# Nanobody substitutions against a Pseudoteredinibacter thioredoxin

The target is a thiol-disulfide isomerase/thioredoxin from Pseudoteredinibacter.

Target sequence: MKRSSWLAGIVKQKSLAFLSLLILTAALGACSKDQSVELANGSDLSLNAQQILVVNYWAKWCKPCLHEIPELNRLNQQDGITVVGFDFDKHQGQELNDLIAKMKIEFPVLAGHLEPNRIHPELTRKAQALPMTYLIRIPNPESGEAVRLSKALLGPQTEVGLLAKIEKFQSQL

Starting nanobody, numbered sequentially along the chain: EVQLVESGGGLVQAGESLRLSCAASGSTFSIYLVGWYRQPPGKQREGVAAISSSGSTEYAESVKGRFAISKANAKNTVYLQMNSLRPEDTAVYYCKVLKLIHTYWGQGTQVTVSS

In silico complex, binder last:
Amino acid sequence: MKRSSWLAGIVKQKSLAFLSLLILTAALGACSKDQSVELANGSDLSLNAQQILVVNYWAKWCKPCLHEIPELNRLNQQDGITVVGFDFDKHQGQELNDLIAKMKIEFPVLAGHLEPNRIHPELTRKAQALPMTYLIRIPNPESGEAVRLSKALLGPQTEVGLLAKIEKFQSQL
Amino acid sequence: EVQLVESGGGLVQAGESLRLSCAASGSTFSIYLVGWYRQPPGKQREGVAAISSSGSTEYAESVKGRFAISKANAKNTVYLQMNSLRPEDTAVYYCKVLKLIHTYWGQGTQVTVSS
């Protein structure tokens, strides 16, 4: 099967070319794959372009979640802060988008086929109570710091309350 | 780089009013939150009131209904109107600004309420 002299030479050249292509695609794939998530509206959110992510678990049957939505809409308008909603019941497609419109959600919502581990590997779809909120600090790429995840914030939040918690979260190590 | 100057403190009698001012200078755009804090004699610093850039406000229970926080964006100034003052409101009052990930504190202004 293997001819020793000329086959080894050809295999080395083709293997080096394939290895170089695989290294390039693996590097590009790793950077691209770890850095974005699909949203319910079909667009992508680039995670590494963010500064503070606020991940909010909600459901249509959760009355405190409904009262919280205006606070989260305002928070999402702050420079350097992005709210990402997760529909706990995982509605999909047009049904999810109709629900987003009905509930007057103005912040990004994760696509229904995805789970919060796409935002941060320690997040799961489990919730101790709804609403539930996590804070994520995306470091400046040049800093060498790791992405930081808060403990779960249980119960409804306000814009002012979350801004204060963001301050505390950023000051802790 | 935000510099904060508090003013409006002083000595008043119980039941009177004071208005504190926190004037911000330097790079004042994109301020998220302005808060008033106080440190009573021999006690830890505590939050009093806060206002977000969107105008949302929150108050400590001990001051709700008596104190009002407001802002004048054209002057880069936040006010704390303190009505129906009590001796227990005696403290050094501090302004704090949250701008993105940076926090800035003022030097503090003394408020003393005599009985």

All structures and binding outcomes described here are computed predictions, and none has been measured.

## Ser54Gly and Ser56Lys

Together, Ser54Gly and Ser56Lys in CDR2 reduce predicted binding relative to the starting nanobody, which remains the reference. Both serines originally hydrogen-bond to target Glu159, and Ser56 also bonds to target Arg74. The variant cannot be placed reliably on the target, and the two effects cannot be separated here.

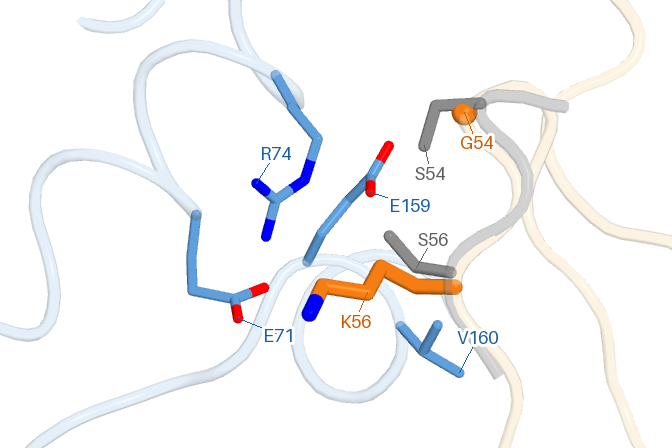
Ser54Gly and Ser56Lys near target Arg74 and Glu159, with old side chains in gray, new ones in orange and target residues in blue. Only one of the repeated predictions is pictured each time, with dashes for its possible hydrogen bonds; the description keeps to bonds found in a majority of the models.

## Ser54Asn

The predicted effect of Ser54Asn is negative. The longer amide may not reproduce the serine's hydrogen bond to target Glu159, although the variant's binding mode is too uncertain to confirm this.

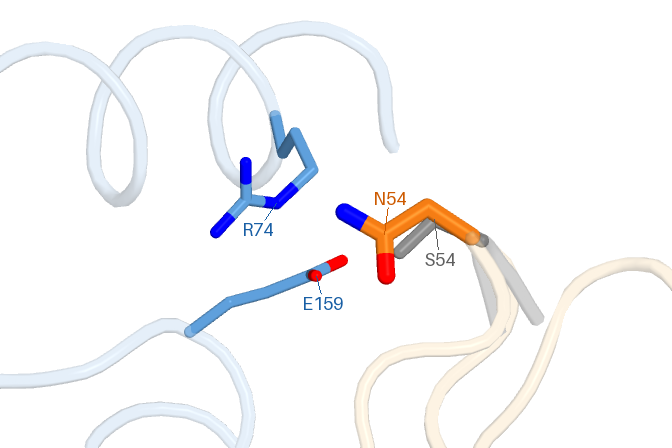
Ser54Asn laid onto the reference pose, beside target Arg74 and Glu159.

## Ser52Lys and Leu100Met

Pairing Ser52Lys in CDR2 with Leu100Met in CDR3 gives a predicted loss. In the reference, Ser52 hydrogen-bonds to target Glu159 and Leu100 rests against target Gln51. Lysine may be too long for the serine's place despite its complementary charge, but no dependable complex emerges and either substitution could be responsible.

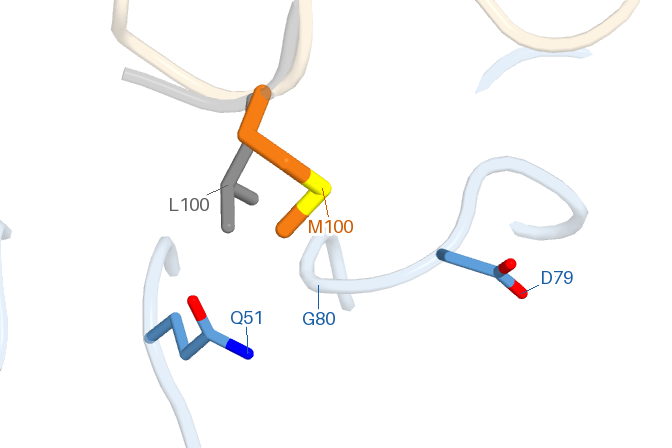
Leu100Met laid onto the reference pose, near target Gln51, Asp79 and Gly80.

## Glu58Phe

With Glu58Phe in CDR2, the nanobody is predicted to bind more weakly. The glutamate hydrogen-bonds to target Thr158 and lies against both Thr158 and Val160. The new contacts are unresolved, but a phenyl ring cannot supply that hydrogen bond, which may explain the loss.

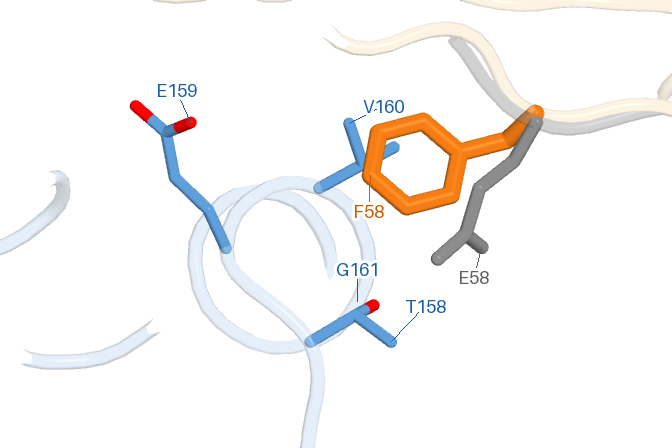
Glu58Phe laid onto the reference pose, beside target Thr158 through Gly161.

## Leu98Arg and Ile101Val

The modelled interface deteriorates with Leu98Arg and Ile101Val in CDR3. Leu98 originally packs against target Glu167, while Ile101 only grazes target Arg137 and Gln170. An arginine could in principle pair with Glu167, but the variant has no well-defined placement, so the contacts leave the loss unexplained.

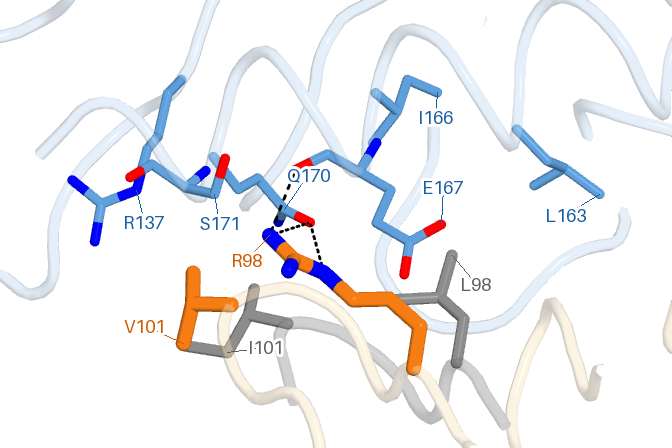
Leu98Arg and Ile101Val near target Arg137, Leu163, Glu167 and Gln170.

## Ser54Gly

On its own, Ser54Gly reduces predicted binding. Glycine removes the hydroxyl that bonds to target Glu159, offers no side chain in exchange and may loosen CDR2. This explanation rests on chemistry, because the modelled complex is uncertain.

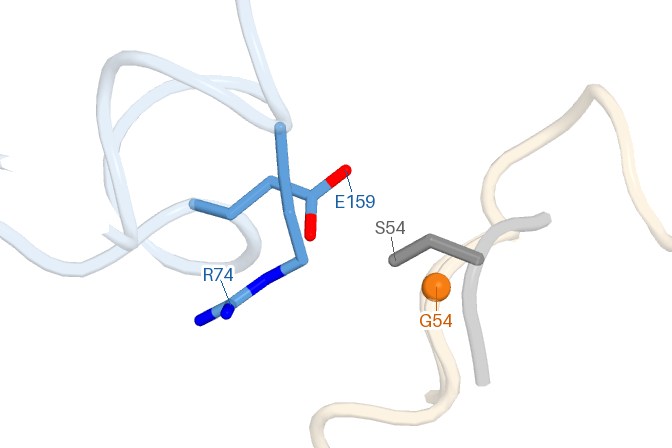
Ser54Gly beside target Arg74 and Glu159.

## Tyr32Phe and Lys96Thr

Combining Tyr32Phe in CDR1 with Lys96Thr in CDR3 has a negative predicted effect. Tyr32 contacts target Gln78, Asp79, Ile81 and Leu163 and hydrogen-bonds to the Asp79 backbone, while Lys96 forms a salt bridge with target Glu167. The variant lacks both the tyrosine hydroxyl and the lysine charge, and its orientation on the target is unclear. Neither substitution can be singled out.

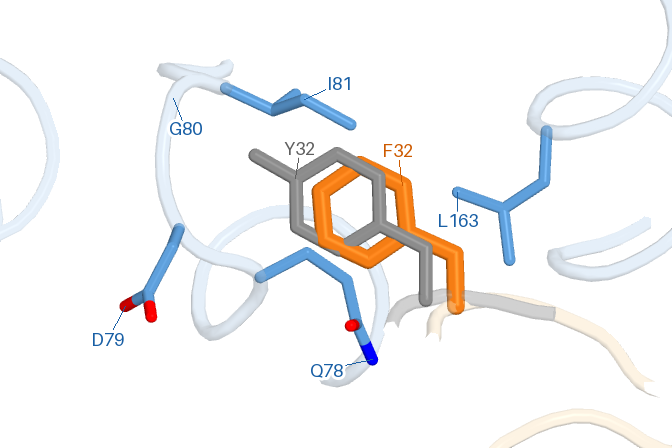
Tyr32Phe near target Gln78, Asp79, Ile81 and Leu163.

## Ser56Arg

A predicted loss follows from Ser56Arg. The serine links target Arg74 and Glu159 through hydrogen bonds, whereas the variant yields no trustworthy arrangement. Arginine is plausibly too large for this spot and may also repel Arg74.

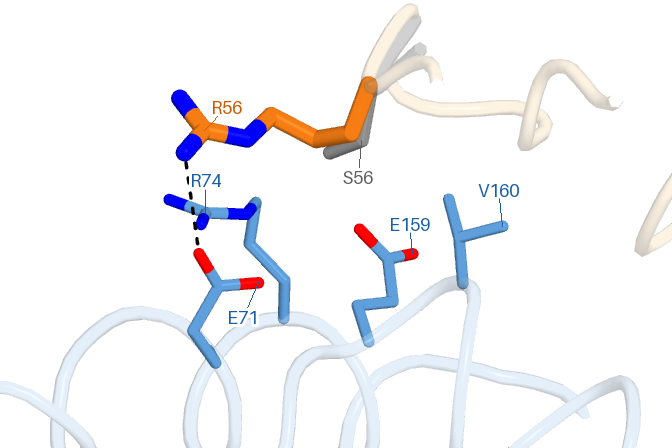
Ser56Arg near target Glu71, Arg74, Glu159 and Val160.

## Phe29Ser

Predicted binding is improved by Phe29Ser in CDR1, and this variant replaces the starting nanobody as the reference. Neither residue touches the target consistently, so direct contacts do not explain the gain. An indirect effect on loop shape is possible.

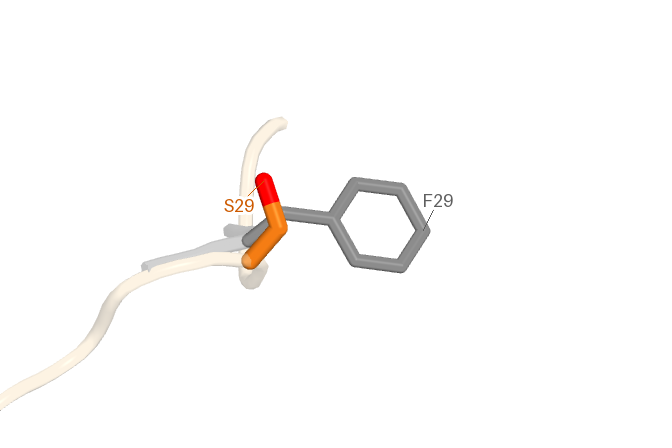
Phe29Ser, with no target residue close enough to be drawn.

## Tyr32Leu

Adding Tyr32Leu gives a large predicted gain, and the substitution joins Phe29Ser in the reference. Leucine keeps the packing against target Gln78 and Leu163 but gives up the contact with Ile81 and the hydrogen bond to the Asp79 backbone. Meanwhile, nanobody Ser30 gains a hydrogen bond to target Asp79. The smaller nonpolar side chain may let CDR1 settle more favorably against this surface.

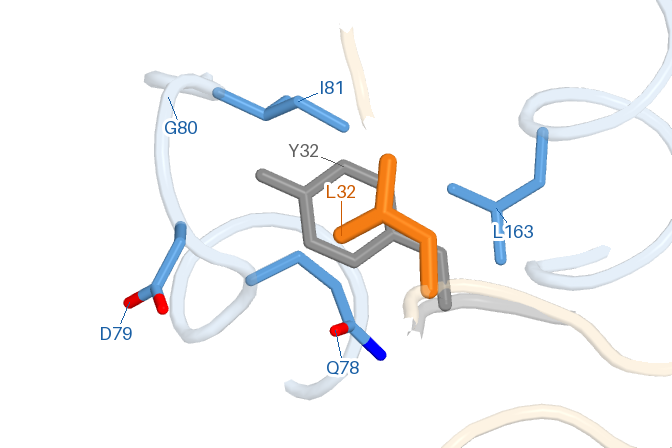
Tyr32Leu near target Gln78, Asp79, Ile81 and Leu163.

## Glu58Val and Leu98Val

The variant carrying Glu58Val and Leu98Val is predicted to bind more weakly than the new reference. Val58 still touches target Val160 but loses the hydrogen bond and packing with Thr158. Val98, like the leucine, lies against target Glu167. The contact changes center on position 58, although a cost from shortening residue 98 cannot be excluded.

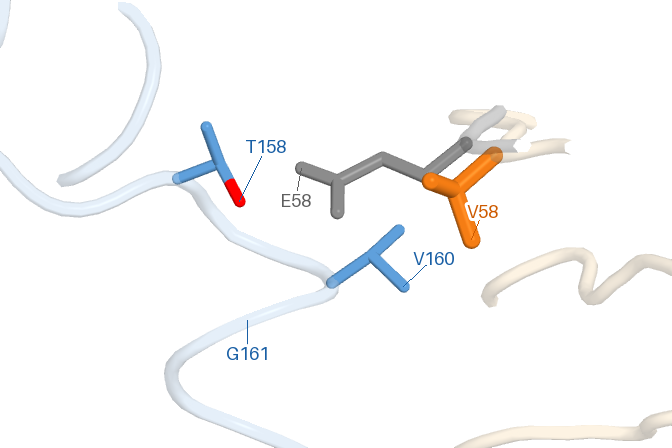
Glu58Val beside target Thr158, Val160 and Gly161.

## Ser56Ile

Ser56Ile causes a large predicted loss. Hydrogen bonds to target Arg74 and Glu159 give way to packing against Arg74 and Val160. Nonpolar contact appears to be a poor replacement beside these charged groups. Taken with the lysine and arginine variants, this suggests that position 56 needs to be both small and polar.

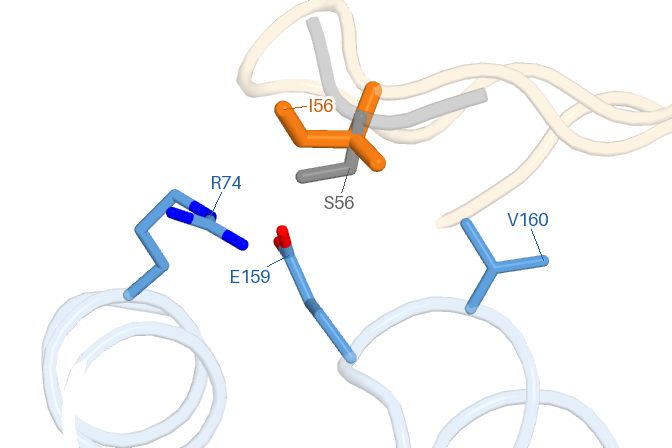
Ser56Ile beside target Arg74, Glu159 and Val160.

## Leu100Tyr

With Leu100Tyr, the modelled interface deteriorates sharply. In the current reference, Leu100 sits against target Gln51, Gly80 and Ile81, and its backbone hydrogen-bonds to target Gln170. Tyrosine contacts target Gln50, Gln51, Ile52 and Gly80 and bonds to the Gln51 backbone, but loses Ile81 and Gln170. The larger ring may displace CDR3 at a cost that its new contacts do not repay.

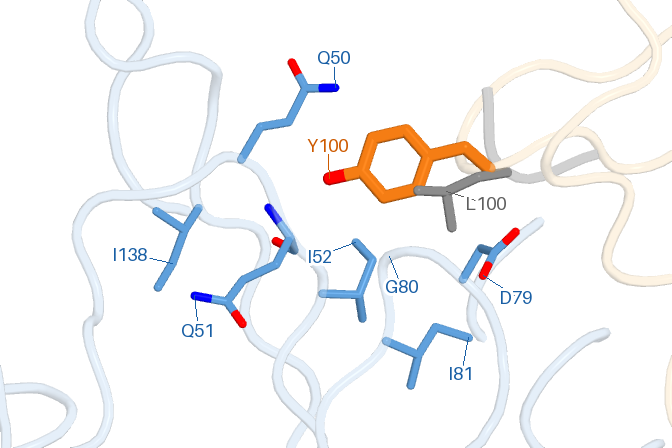
Leu100Tyr near target Gln50, Gln51, Ile52, Gly80 and Ile81.

## Glu58Tyr

Predicted binding is reduced by Glu58Tyr, so the reference is unchanged. Tyrosine retains contact with target Val160 but, despite its hydroxyl, does not engage Thr158. As with phenylalanine and valine, losing the glutamate's hydrogen bond is a plausible cause.

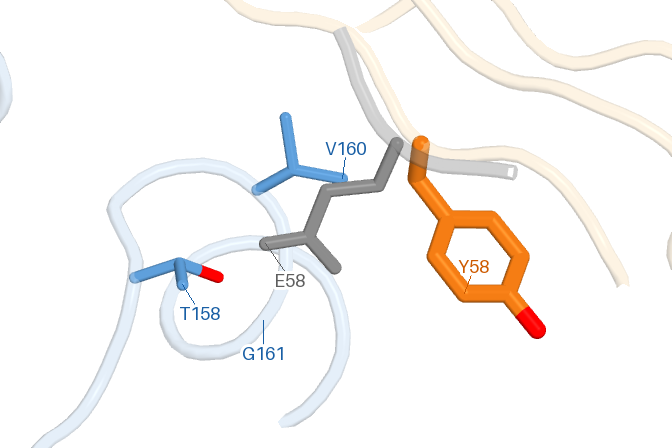
Glu58Tyr beside target Thr158, Val160 and Gly161.

## Ser53Lys and Ser54Phe

With Ser53Lys and Ser54Phe in CDR2, the nanobody is predicted to bind more tightly, and both substitutions are kept. Position 53 exchanges a hydrogen bond to target Gln78 for a salt bridge with target Asp79. Position 54 gives up its bond to target Glu159 but extends its packing from Arg74 to Gln77 and Gln78. The backbone of nanobody Leu32 also gains a hydrogen bond to target Gln78.

These additions may offset the lost serine bonds, a compensation that glycine and asparagine at position 54 apparently lack. Neither substitution is tested alone, so the gain belongs to the pair.

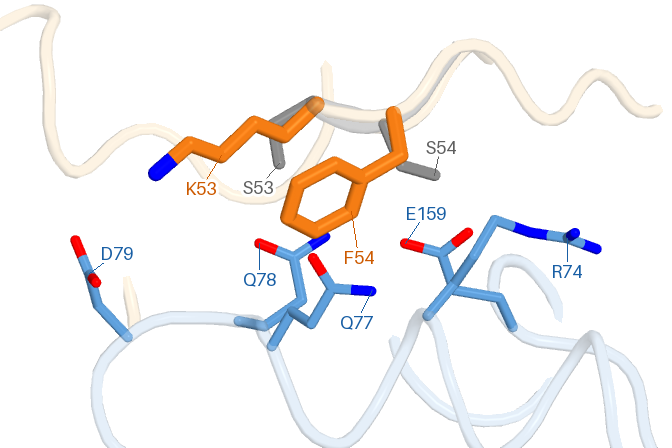
Ser53Lys and Ser54Phe near target Arg74, Gln77, Gln78, Asp79 and Glu159.

## Final design: Phe29Ser, Tyr32Leu, Ser53Lys and Ser54Phe

The best design carries these four substitutions. It is predicted to bind much more tightly than the starting nanobody, and its interface is modelled with confidence.

Final sequence: EVQLVESGGGLVQAGESLRLSCAASGSTSSILLVGWYRQPPGKQREGVAAISKFGSTEYAESVKGRFAISKANAKNTVYLQMNSLRPEDTAVYYCKVLKLIHTYWGQGTQVTVSS

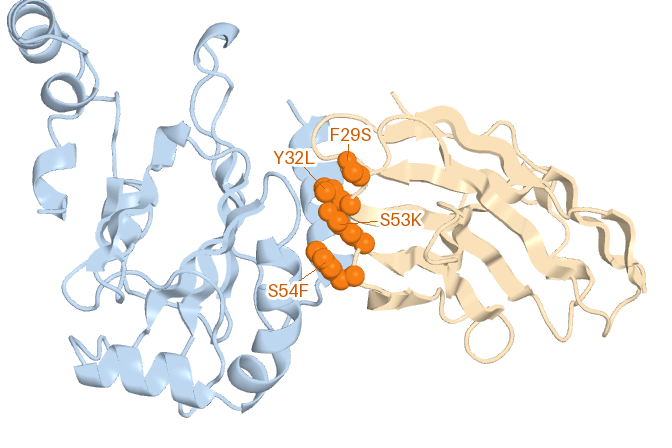
The final complex, with the target in pale blue, the nanobody in pale orange and side chains that differ from the start as orange spheres.

## What the target wants from a binder

The predictions favor a polar CDR2 network, with serines at nanobody positions 52 and 56 bonding to target Glu159, Ser56 also reaching target Arg74, and Glu58 engaging target Thr158. Beside it, they favor lysine at 53 together with phenylalanine at 54, which pair with target Asp79 and cover Arg74, Gln77 and Gln78, respectively.

In CDR1, leucine is strongly preferred to tyrosine at 32, where it joins Leu33 against target Leu163. Serine is preferred to phenylalanine at 29, without steady target contact. In CDR3, the best model keeps Lys96 and Thr103 as polar partners for target Glu167 and leucines at 98 and 100 for packing. Positions 33 and 103 are never varied, and 52, 96 and 98 change only in paired substitutions, so their requirements are less certain.

The predictions argue most strongly against isoleucine at 56 and tyrosine at 100. They also disfavor long basic side chains at 56, aromatic or nonpolar replacements for Glu58, and giving up the Ser54 hydroxyl without new contacts in return.